# Shaping a nanobody against a BrnT family toxin

Our target is a BrnT family toxin from Treponema, or possibly one domain of it. The site has two parts: a strand with its flanking loops, backed by neighbouring strands, and a helix near the end of the chain. Every structure and effect we discuss comes from computer modelling, so each is plausible but untested by experiment.

Here is the target: MTVFSSDDTCEWDSEKNLINIKKHHLSFETASKVFLDPLFLEIPDEEHSETEQRYQGFGNINGIAVVTVFYTERCSDGKERHRLISARGLDPQEKKAYDEFIKSYTGTN

And here is our starting binder, a nanobody of 112 residues: EVQLVESGGGLVQAGGSLRLSCVASGIISDDYTMAWYRQPPGNERDWVATIKGRGTMYADSVKGRFTVSRDNAKNTLYLQMNSLEPEDTATYYCWDSEDKIWGQGTLVTVSS

Predicted complex (target, then binder):
Amino acid sequence: MTVFSSDDTCEWDSEKNLINIKKHHLSFETASKVFLDPLFLEIPDEEHSETEQRYQGFGNINGIAVVTVFYTERCSDGKERHRLISARGLDPQEKKAYDEFIKSYTGTN
Amino acid sequence: EVQLVESGGGLVQAGGSLRLSCVASGIISDDYTMAWYRQPPGNERDWVATIKGRGTMYADSVKGRFTVSRDNAKNTLYLQMNSLEPEDTATYYCWDSEDKIWGQGTLVTVSS
């Protein structure tokens, strides 16, 4: 069943959300806050694209935790939404790359 | 409607340098994420480098050799490629997060 986020910018399958909570200890409700991060970083996910273009995003949730989300873009009733597929914390290589990005973005040595 | 056009590819000897350009037909800004990808012959498209604002990140295989940069006044994304190796042979594509579009690609061939 498709569920919409409270600010109506995201959607997800409710059963996939339960699986993601069990597997990664992260709800799609919480993960969807990543799109509010002004430093949100989106890249195309060419390795996991099937019949629909997928994206991977990186960002901070409420200044507390950095997560990555996998999603597609959907449009219904003239409203564009991110459809979340999965969400998790960063692995070590992702964290290293993301930390380098943040350091260069902010200009800190 | 925005289009991305890559240029600057060609044939180069191993150890050489090339600078790729990607010109956007629309205005680009620091808020946009832009990226370089490459597709080696017979293989999938691989990530190379990403830029947002002055923030950058690179694939391990190109770190220290490639530099991504952007000139917003010229609506142009650059990839400076140094110390080129035969394994860098690929079609290079640029990508833009605002319109979620790809360029047509530019071929780089590195001979040994």
């Amino acid at each position: 069943m498709t569920v919409f986020s409270s600010d109506d910018t995201c959607e997800w399958d409710s059963e996939k959300n339960l699986i993601n909570i069990k597997k990664h200890h992260l709800s799609f409700e919480t993960a969807s806050k990543v799109f509010l991060d002004p430093l949100f970083l989106e890249i195309p996910d060419e390795e996991h694209s099937e019949t629909e273009q997928r994206y991977q995003g990186f960002g901070n949730i409420n200044g507390i935790a950095v997560v990555t989300v996998f999603y597609t873009e959907r449009c219904s009733d003239g409203k564009e939404r991110h459809r979340l597929i999965s969400a998790r914390g960063l692995d070590p290589q992702e964290k290293k790359a993301y930390d380098e990005f943040i350091k260069s973005y902010t200009g800190t040595n | 409607e925005v289009q991305l056009v890559e240029s600057g590819g060609g044939l180069v000897q191993a150890g050489g340098s090339l600078r790729l350009s990607c010109v956007a037909s629309g205005i680009i800004s620091d808020d946009y994420t832009m990226a370089w990808y490459r597709q080696p012959p017979g293989n999938e498209r691989d990530w190379v480098a990403t830029i947002k604002g002055r923030g950058t990140m690179y694939a391990d295989s190109v770190k220290g050799r490639f530099t991504v940069s952007r000139d917003n006044a010229k609506n142009t994304l650059y990839l400076q490629m140094n110390s080129l190796e035969p394994e860098d042979t690929a079609t290079y594509y640029c990508w833009d997060s605002e319109d979620k579009i790809w360029g047509q690609g530019t071929l780089v061939t590195v001979s040994s």

We number residues sequentially along each chain, without an antibody numbering scheme. The target's strand runs from Leu41 to Pro44, with Tyr55 and Glu73 nearby, and its helix presents residues from Gln93 to Tyr105. The nanobody's CDR2 reaches both strand and helix, while CDR3 and parts of the framework gather around the target's Pro44. This design is the current lead as we begin, and each candidate is built from the lead of the moment and compared with it.

## T33P/T50G/M57I

Our first candidate, T33P/T50G/M57I, scores far below the starting design. The binder's Thr33 in CDR1 and Thr50 in CDR2 only graze the target's strand, while its Met57 rests against the target's Leu41, Ala97 and Phe101. Proline restricts a backbone, glycine loosens it, and isoleucine is stiffer than methionine. Any of these could matter, but the model finds no reliable arrangement for the complex.

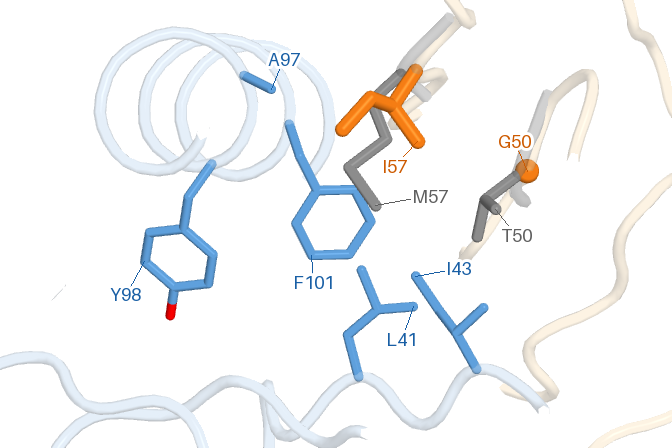
M57I and T50G near the target's Leu41, Ile43, Ala97 and Phe101, with old side chains gray, new ones orange and target residues blue. Dashes in these pictures mark polar contacts in a single prediction; a bond that most other predictions lack is treated as absent in the text.

## W95L

With W95L, predicted affinity falls. The binder's Trp95, in CDR3, spreads across the target's Glu42, Ile43, Pro44 and Tyr55, whereas leucine reaches only Pro44. The binder's Lys52 also loses its hydrogen bond to the backbone of the target's Phe40. Leucine is hydrophobic, but apparently too small to cover this patch.

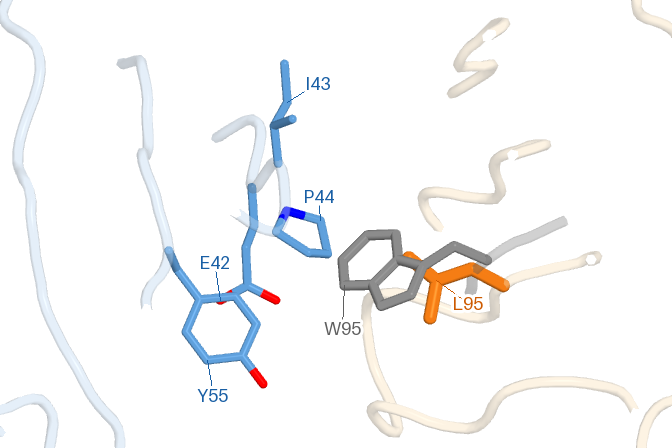
W95L beside the target's Glu42, Ile43, Pro44 and Tyr55.

## K52S/G53L/G55R

The CDR2 candidate K52S/G53L/G55R is predicted to bind far more weakly. In the lead, Lys52 hydrogen-bonds to the target's backbone at Pro38 and Phe40 and lies along its Leu41 and Phe101. The binder's two glycines just brush the helix. Serine probably lacks lysine's reach, and the other mutations add bulk, but without a trustworthy placement we cannot separate their effects.

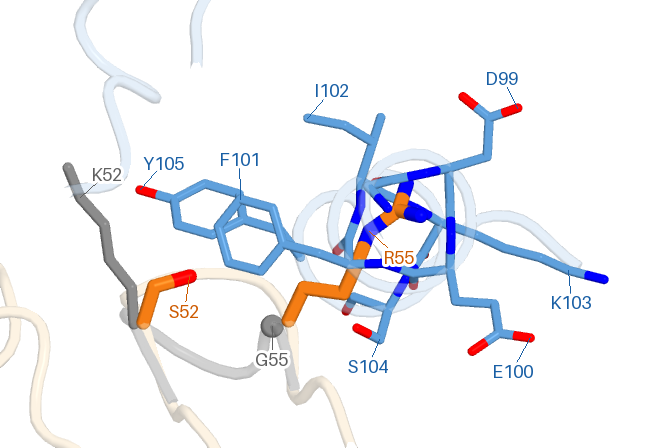
G55R and K52S, laid onto the earlier design's pose, near the target's Tyr98, Phe101, Ser104 and Tyr105.

## T33S/R54D/M57L

T33S/R54D/M57L scores below the lead. The binder's Ser33 gains a hydrogen bond to the backbone of the target's Glu42. In CDR2, Asp54 contacts the target's Thr106 but gives up the packing and backbone bond that arginine made with Tyr105. The binder's Leu57 keeps the target's Ala97 and Phe101 but misses Leu41. The losses may outweigh the gains, though no single mutation can be blamed.

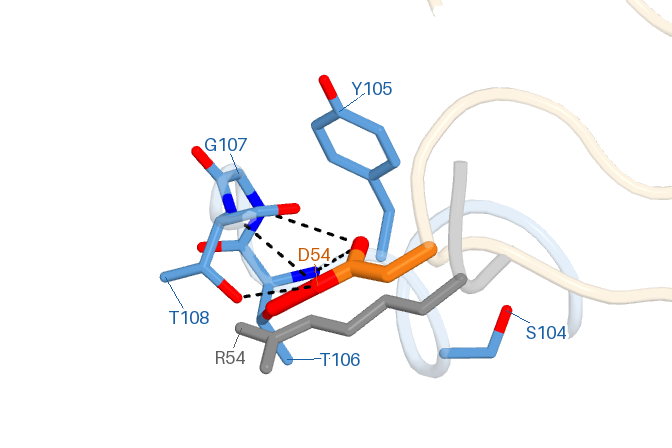
R54D beside the target's Ser104, Tyr105 and Thr106.

## T33R

For T33R, predicted affinity is far lower. The binder's threonine makes only glancing contact with the target's Phe40, Leu41 and Glu42, and with arginine the model cannot settle on a binding mode. A positive charge near a glutamate sounds attractive, but the long side chain may simply not fit.

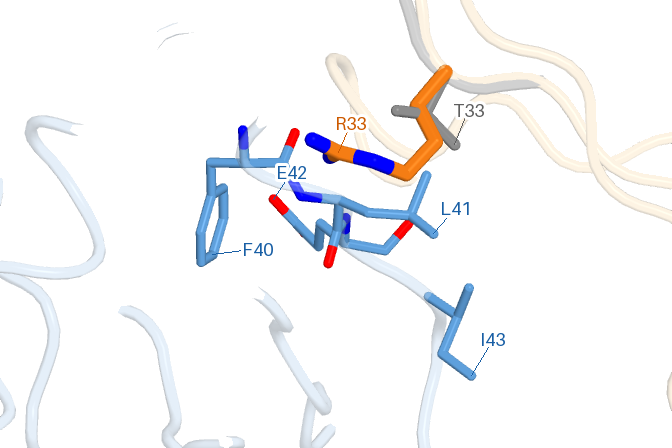
T33R, laid onto the earlier design's pose, near the target's Phe40, Leu41, Glu42 and Ile43.

## T33N

T33N is predicted to bind far more tightly. Where threonine hardly engages, asparagine lies against the target's Leu41 and hydrogen-bonds to the backbone of Glu42. A compact amide seems well suited to the exposed edge of this strand. Elsewhere, the binder's Met57 picks up the target's Glu100, while its framework Tyr37 loses a backbone bond to the target's Pro44. This candidate becomes the current lead.

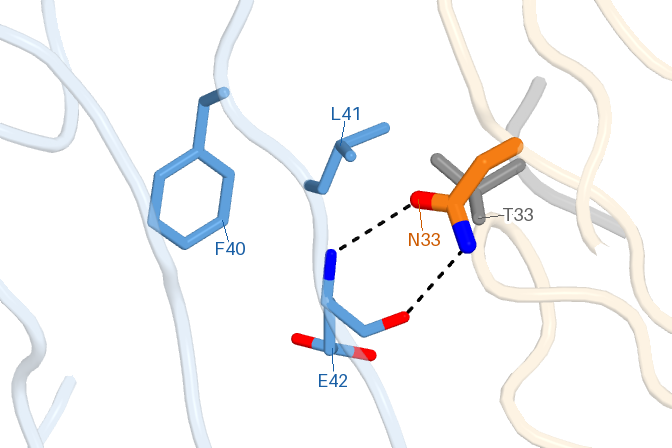
T33N beside the target's Phe40, Leu41 and Glu42.

## N33L

N33L is predicted to impair binding severely. Leucine is close to asparagine in shape and still touches the target's Leu41, but its side chain cannot hydrogen-bond, and the link to the Glu42 backbone disappears. So do the backbone bonds made by the binder's Lys52. We can infer that packing alone is not enough here.

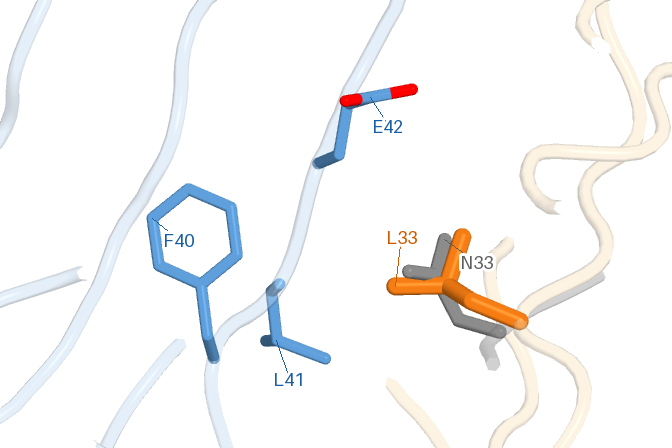
N33L beside the target's Phe40, Leu41 and Glu42.

## G55E

Predicted affinity falls steeply with G55E. The binder's Gly55 sits at the edge of contact with the target's Phe101, Ser104 and Tyr105, and the glutamate version yields no dependable complex. Crowding, a strained CDR2 turn or repulsion from the target's Glu100 are all possible causes.

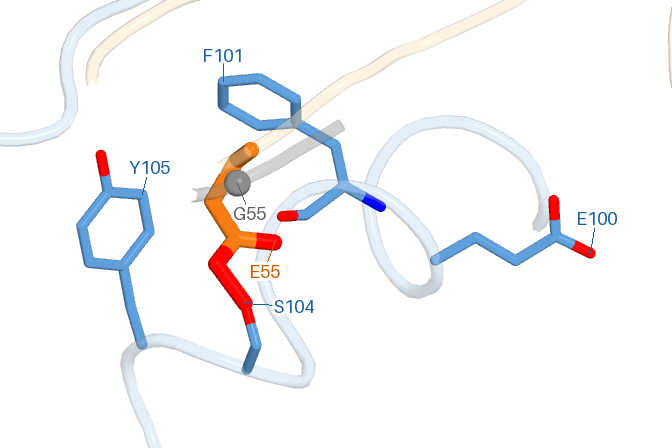
G55E near the target's Glu100, Phe101, Ser104 and Tyr105.

## R54P/Y58H/K100Q

R54P/Y58H/K100Q scores above the current lead. In CDR2, proline keeps arginine's packing on the target's Tyr105. His58 retains tyrosine's backbone hydrogen bond to the target's Glu100 and adds a side-chain bond to it. In CDR3, Gln100 replaces lysine's salt bridges to the target's Glu42 and Glu73 with hydrogen bonds, still resting on Tyr55, so a neutral amide can evidently serve these acids. The binder's Thr56 also gains a backbone-to-backbone bond with the target's Phe101. The credit belongs to the set, and we carry all three forward.

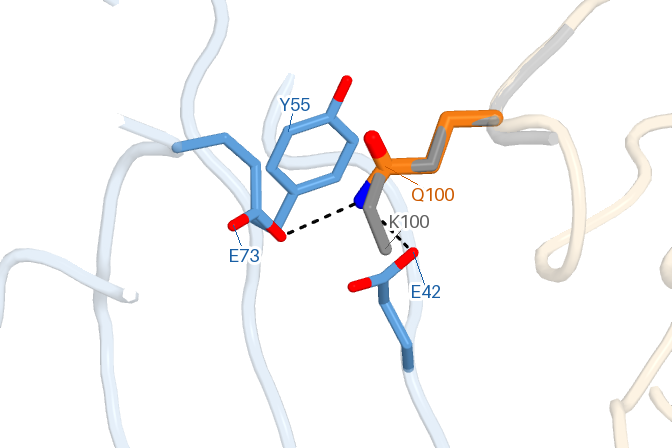
K100Q among the target's Glu42, Tyr55 and Glu73.

## W95Y

W95Y is predicted to bind much more weakly than this new lead. Tyrosine keeps the target's Pro44 but loses tryptophan's contacts with Glu42, Ile43 and Tyr55. New hydrogen bonds from the binder's Asp31 and Tyr37 do not make up the difference. A single ring seems unable to span what the fused rings of tryptophan cover.

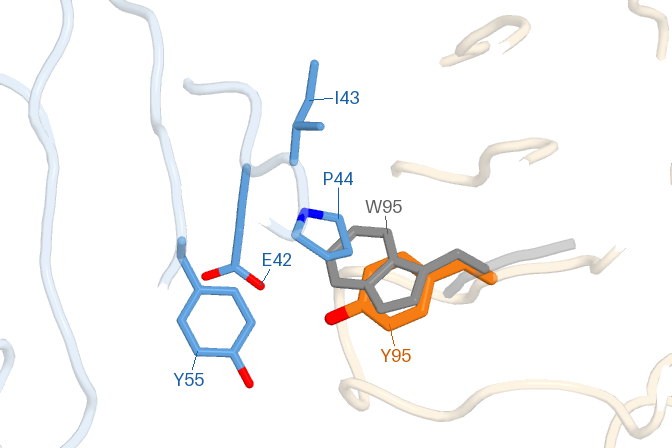
W95Y beside the target's Glu42, Ile43, Pro44 and Tyr55.

## T50V/T56H/S97K

For T50V/T56H/S97K, predicted affinity is lower, even though each new side chain adds contacts. The binder's Val50 meets the target's Leu41 and Ile43. In CDR2, His56 keeps threonine's backbone bonds and adds a hydrogen bond to the target's Glu100 and packing on Ser104. In CDR3, Lys97 leans on the target's Glu42, which serine scarcely reached. Meanwhile the binder's Asn33 loses the target's Leu41, and Lys52 loses its bond to the target's Pro38. The additions may come at the expense of more useful contacts.

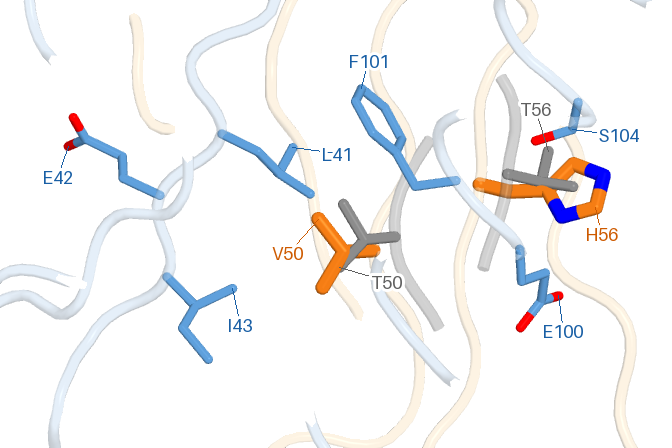
T56H and T50V near the target's Leu41, Ile43, Glu100, Phe101 and Ser104.

## G53N/P54T/S97D

G53N/P54T/S97D scores far below the lead. The binder's Gly53 and Pro54 face the target's Tyr105, the first loosely and the second in direct contact, and its Ser97 skims the target's Glu42. No convincing complex emerges. Replacing glycine and proline could reshape CDR2, and aspartate could repel the glutamate, but both ideas remain guesses.

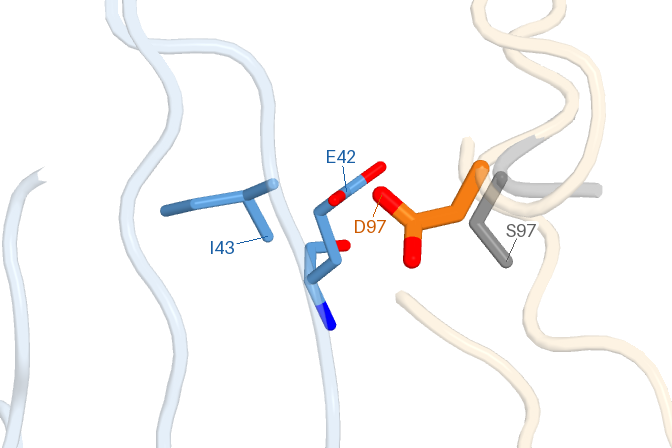
S97D, laid onto the earlier design's pose, near the target's Glu42 and Ile43.

## N33E

N33E is predicted to impair binding. Like asparagine, glutamate touches the target's Leu41 and hydrogen-bonds to the Glu42 backbone, and it now packs against Glu42 as well. The binder's Trp95, however, loses the target's Tyr55. The extra length, or a negative charge beside the target's own glutamate, may be the cost. Keeping the hydrogen bond could explain why the setback is milder than with leucine.

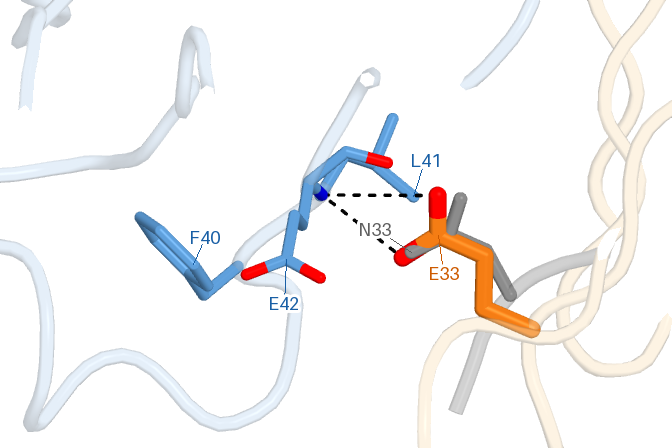
N33E beside the target's Phe40, Leu41 and Glu42.

## W95F

With W95F, predicted affinity falls sharply. Of tryptophan's partners on the target, phenylalanine retains only Pro44, just as leucine and tyrosine do. The binder's Lys52 also loses its backbone bonds, and its Asn33 slips off the target's Leu41. Tryptophan's breadth may therefore help seat the rest of the interface.

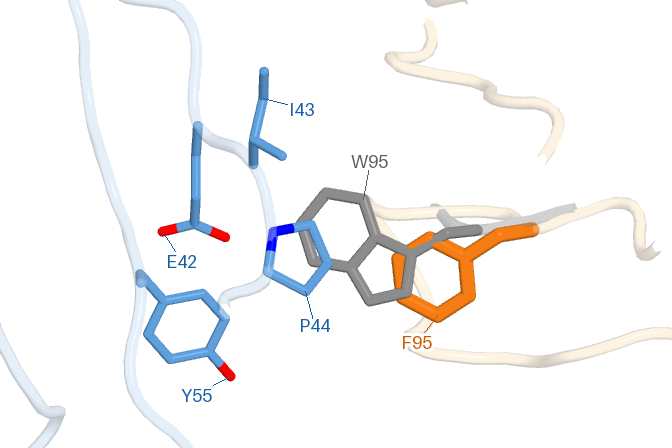
W95F beside the target's Glu42, Ile43, Pro44 and Tyr55.

## K52W

K52W is predicted to bind far more weakly, and the model gives it no reliable position on the target. The binder's lysine does two jobs: its carbon chain lies against the target's Leu41 and Phe101, and its charged tip bonds to the backbone of Pro38 and Phe40. Tryptophan is probably too wide for the first and poorly equipped for the second.

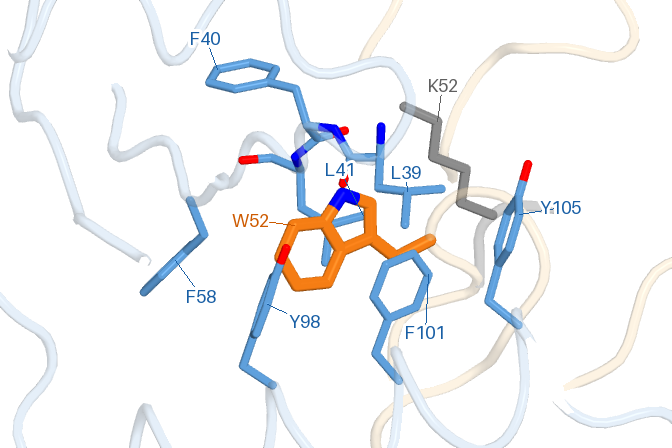
K52W, laid onto the earlier design's pose, near the target's Phe40, Leu41, Phe101 and Tyr105.

## T50V

On its own, T50V is predicted to improve binding. Valine swaps threonine's hydroxyl for a methyl group and turns a marginal contact into packing on the target's Leu41, which suits that hydrophobic surface. In the framework, Tyr37 regains its bond to the backbone of the target's Pro44, and Arg45 meets the target's Glu46. This becomes the current lead, and it suggests that the trouble in T50V/T56H/S97K came from one or both of the other mutations.

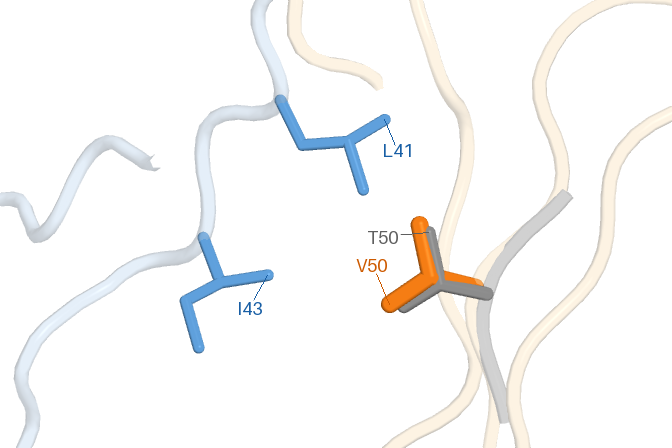
T50V beside the target's Leu41 and Ile43.

## G53M

G53M scores far below the new lead. The binder's glycine only brushes the target's Tyr105, and with methionine the modelled placement becomes uncertain, so contacts offer no explanation. Every candidate replacing this glycine has fared badly, perhaps because the loop needs its flexibility or has no room for a side chain.

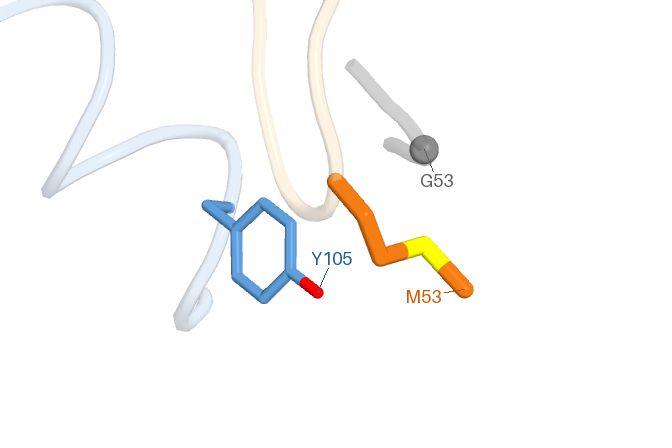
G53M, laid onto the earlier design's pose, near the target's Tyr105.

## V50Y

Predicted affinity is much lower with V50Y. Tyrosine contacts the target's Ile43 and gives up valine's packing on Leu41. At the target's helix, Ala97 loses the binder's Trp47, and Phe101 loses its backbone bond with the binder's Thr56. The large ring seems to push the neighbouring contacts apart.

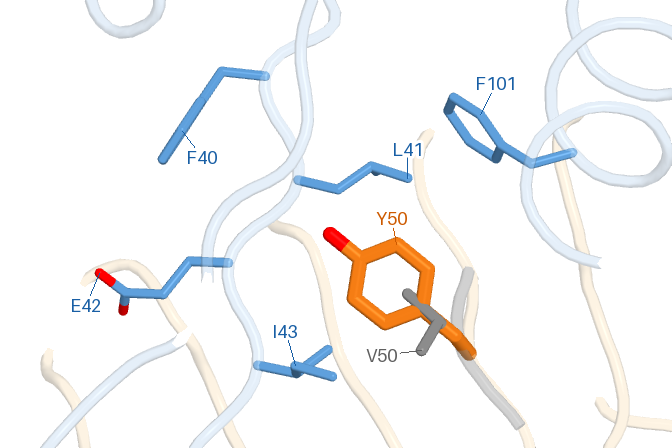
V50Y near the target's Leu41, Ile43 and Phe101.

## P54S

P54S leaves predicted affinity essentially unchanged. Proline rests on the target's Tyr105, whereas serine only grazes Ser104 and Tyr105. That packing therefore seems to contribute little, and the lead keeps its proline.

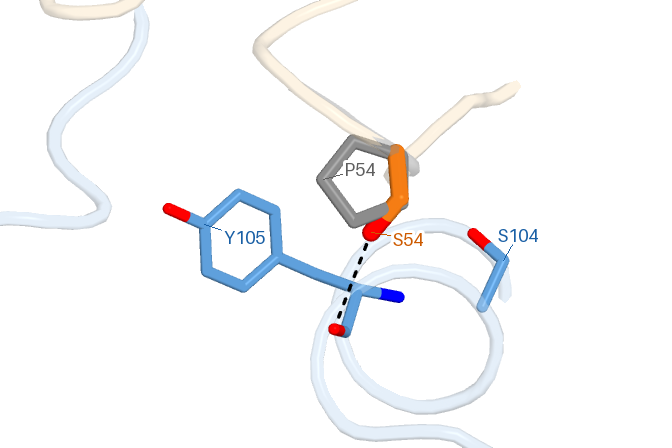
P54S beside the target's Ser104 and Tyr105.

## What this target wants from a binder

The best design overall carries T33N/T50V/R54P/Y58H/K100Q. It is predicted to bind far more tightly than the starting nanobody, and its interface is modelled with confidence.

Here is its sequence: EVQLVESGGGLVQAGGSLRLSCVASGIISDDYNMAWYRQPPGNERDWVAVIKGPGTMHADSVKGRFTVSRDNAKNTLYLQMNSLEPEDTATYYCWDSEDQIWGQGTLVTVSS

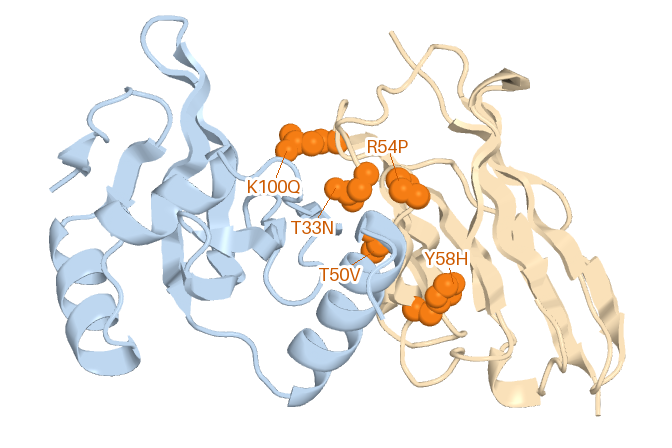
The whole final complex, with the target pale blue, the binder pale orange and the side chains that differ from the start as orange spheres.

The predictions favor a binder that fits closely along the target's strand and bonds to its exposed backbone. At binder position 33, that means a compact, neutral amide, with asparagine reaching the backbone of the target's Glu42. Position 52 suits lysine, slender enough to lie against the target's Leu41 and Phe101 while bonding to Pro38 and Phe40. Position 50 suits a small hydrophobic side chain, valine, against the target's Leu41. Position 95 needs the breadth of tryptophan to span the target's Glu42, Ile43, Pro44 and Tyr55.

Around this core, the binder's Met57 links the target's strand and helix, and its framework Tyr37 and Trp102 rest on the target's Pro44. The binder's His58 and Gln100 offer hydrogen bonds to the target's glutamates, although their benefit is predicted only as part of a set. Position 54 accepts proline or serine about equally.

The predictions argue against smaller residues at binder position 95, bulky rings at 50 or 52, and charged or purely hydrophobic side chains at 33. They also favor leaving the binder's Gly53 and Gly55 alone. On this surface, a side chain that adds contacts appears to help only if the established ones stay largely in place.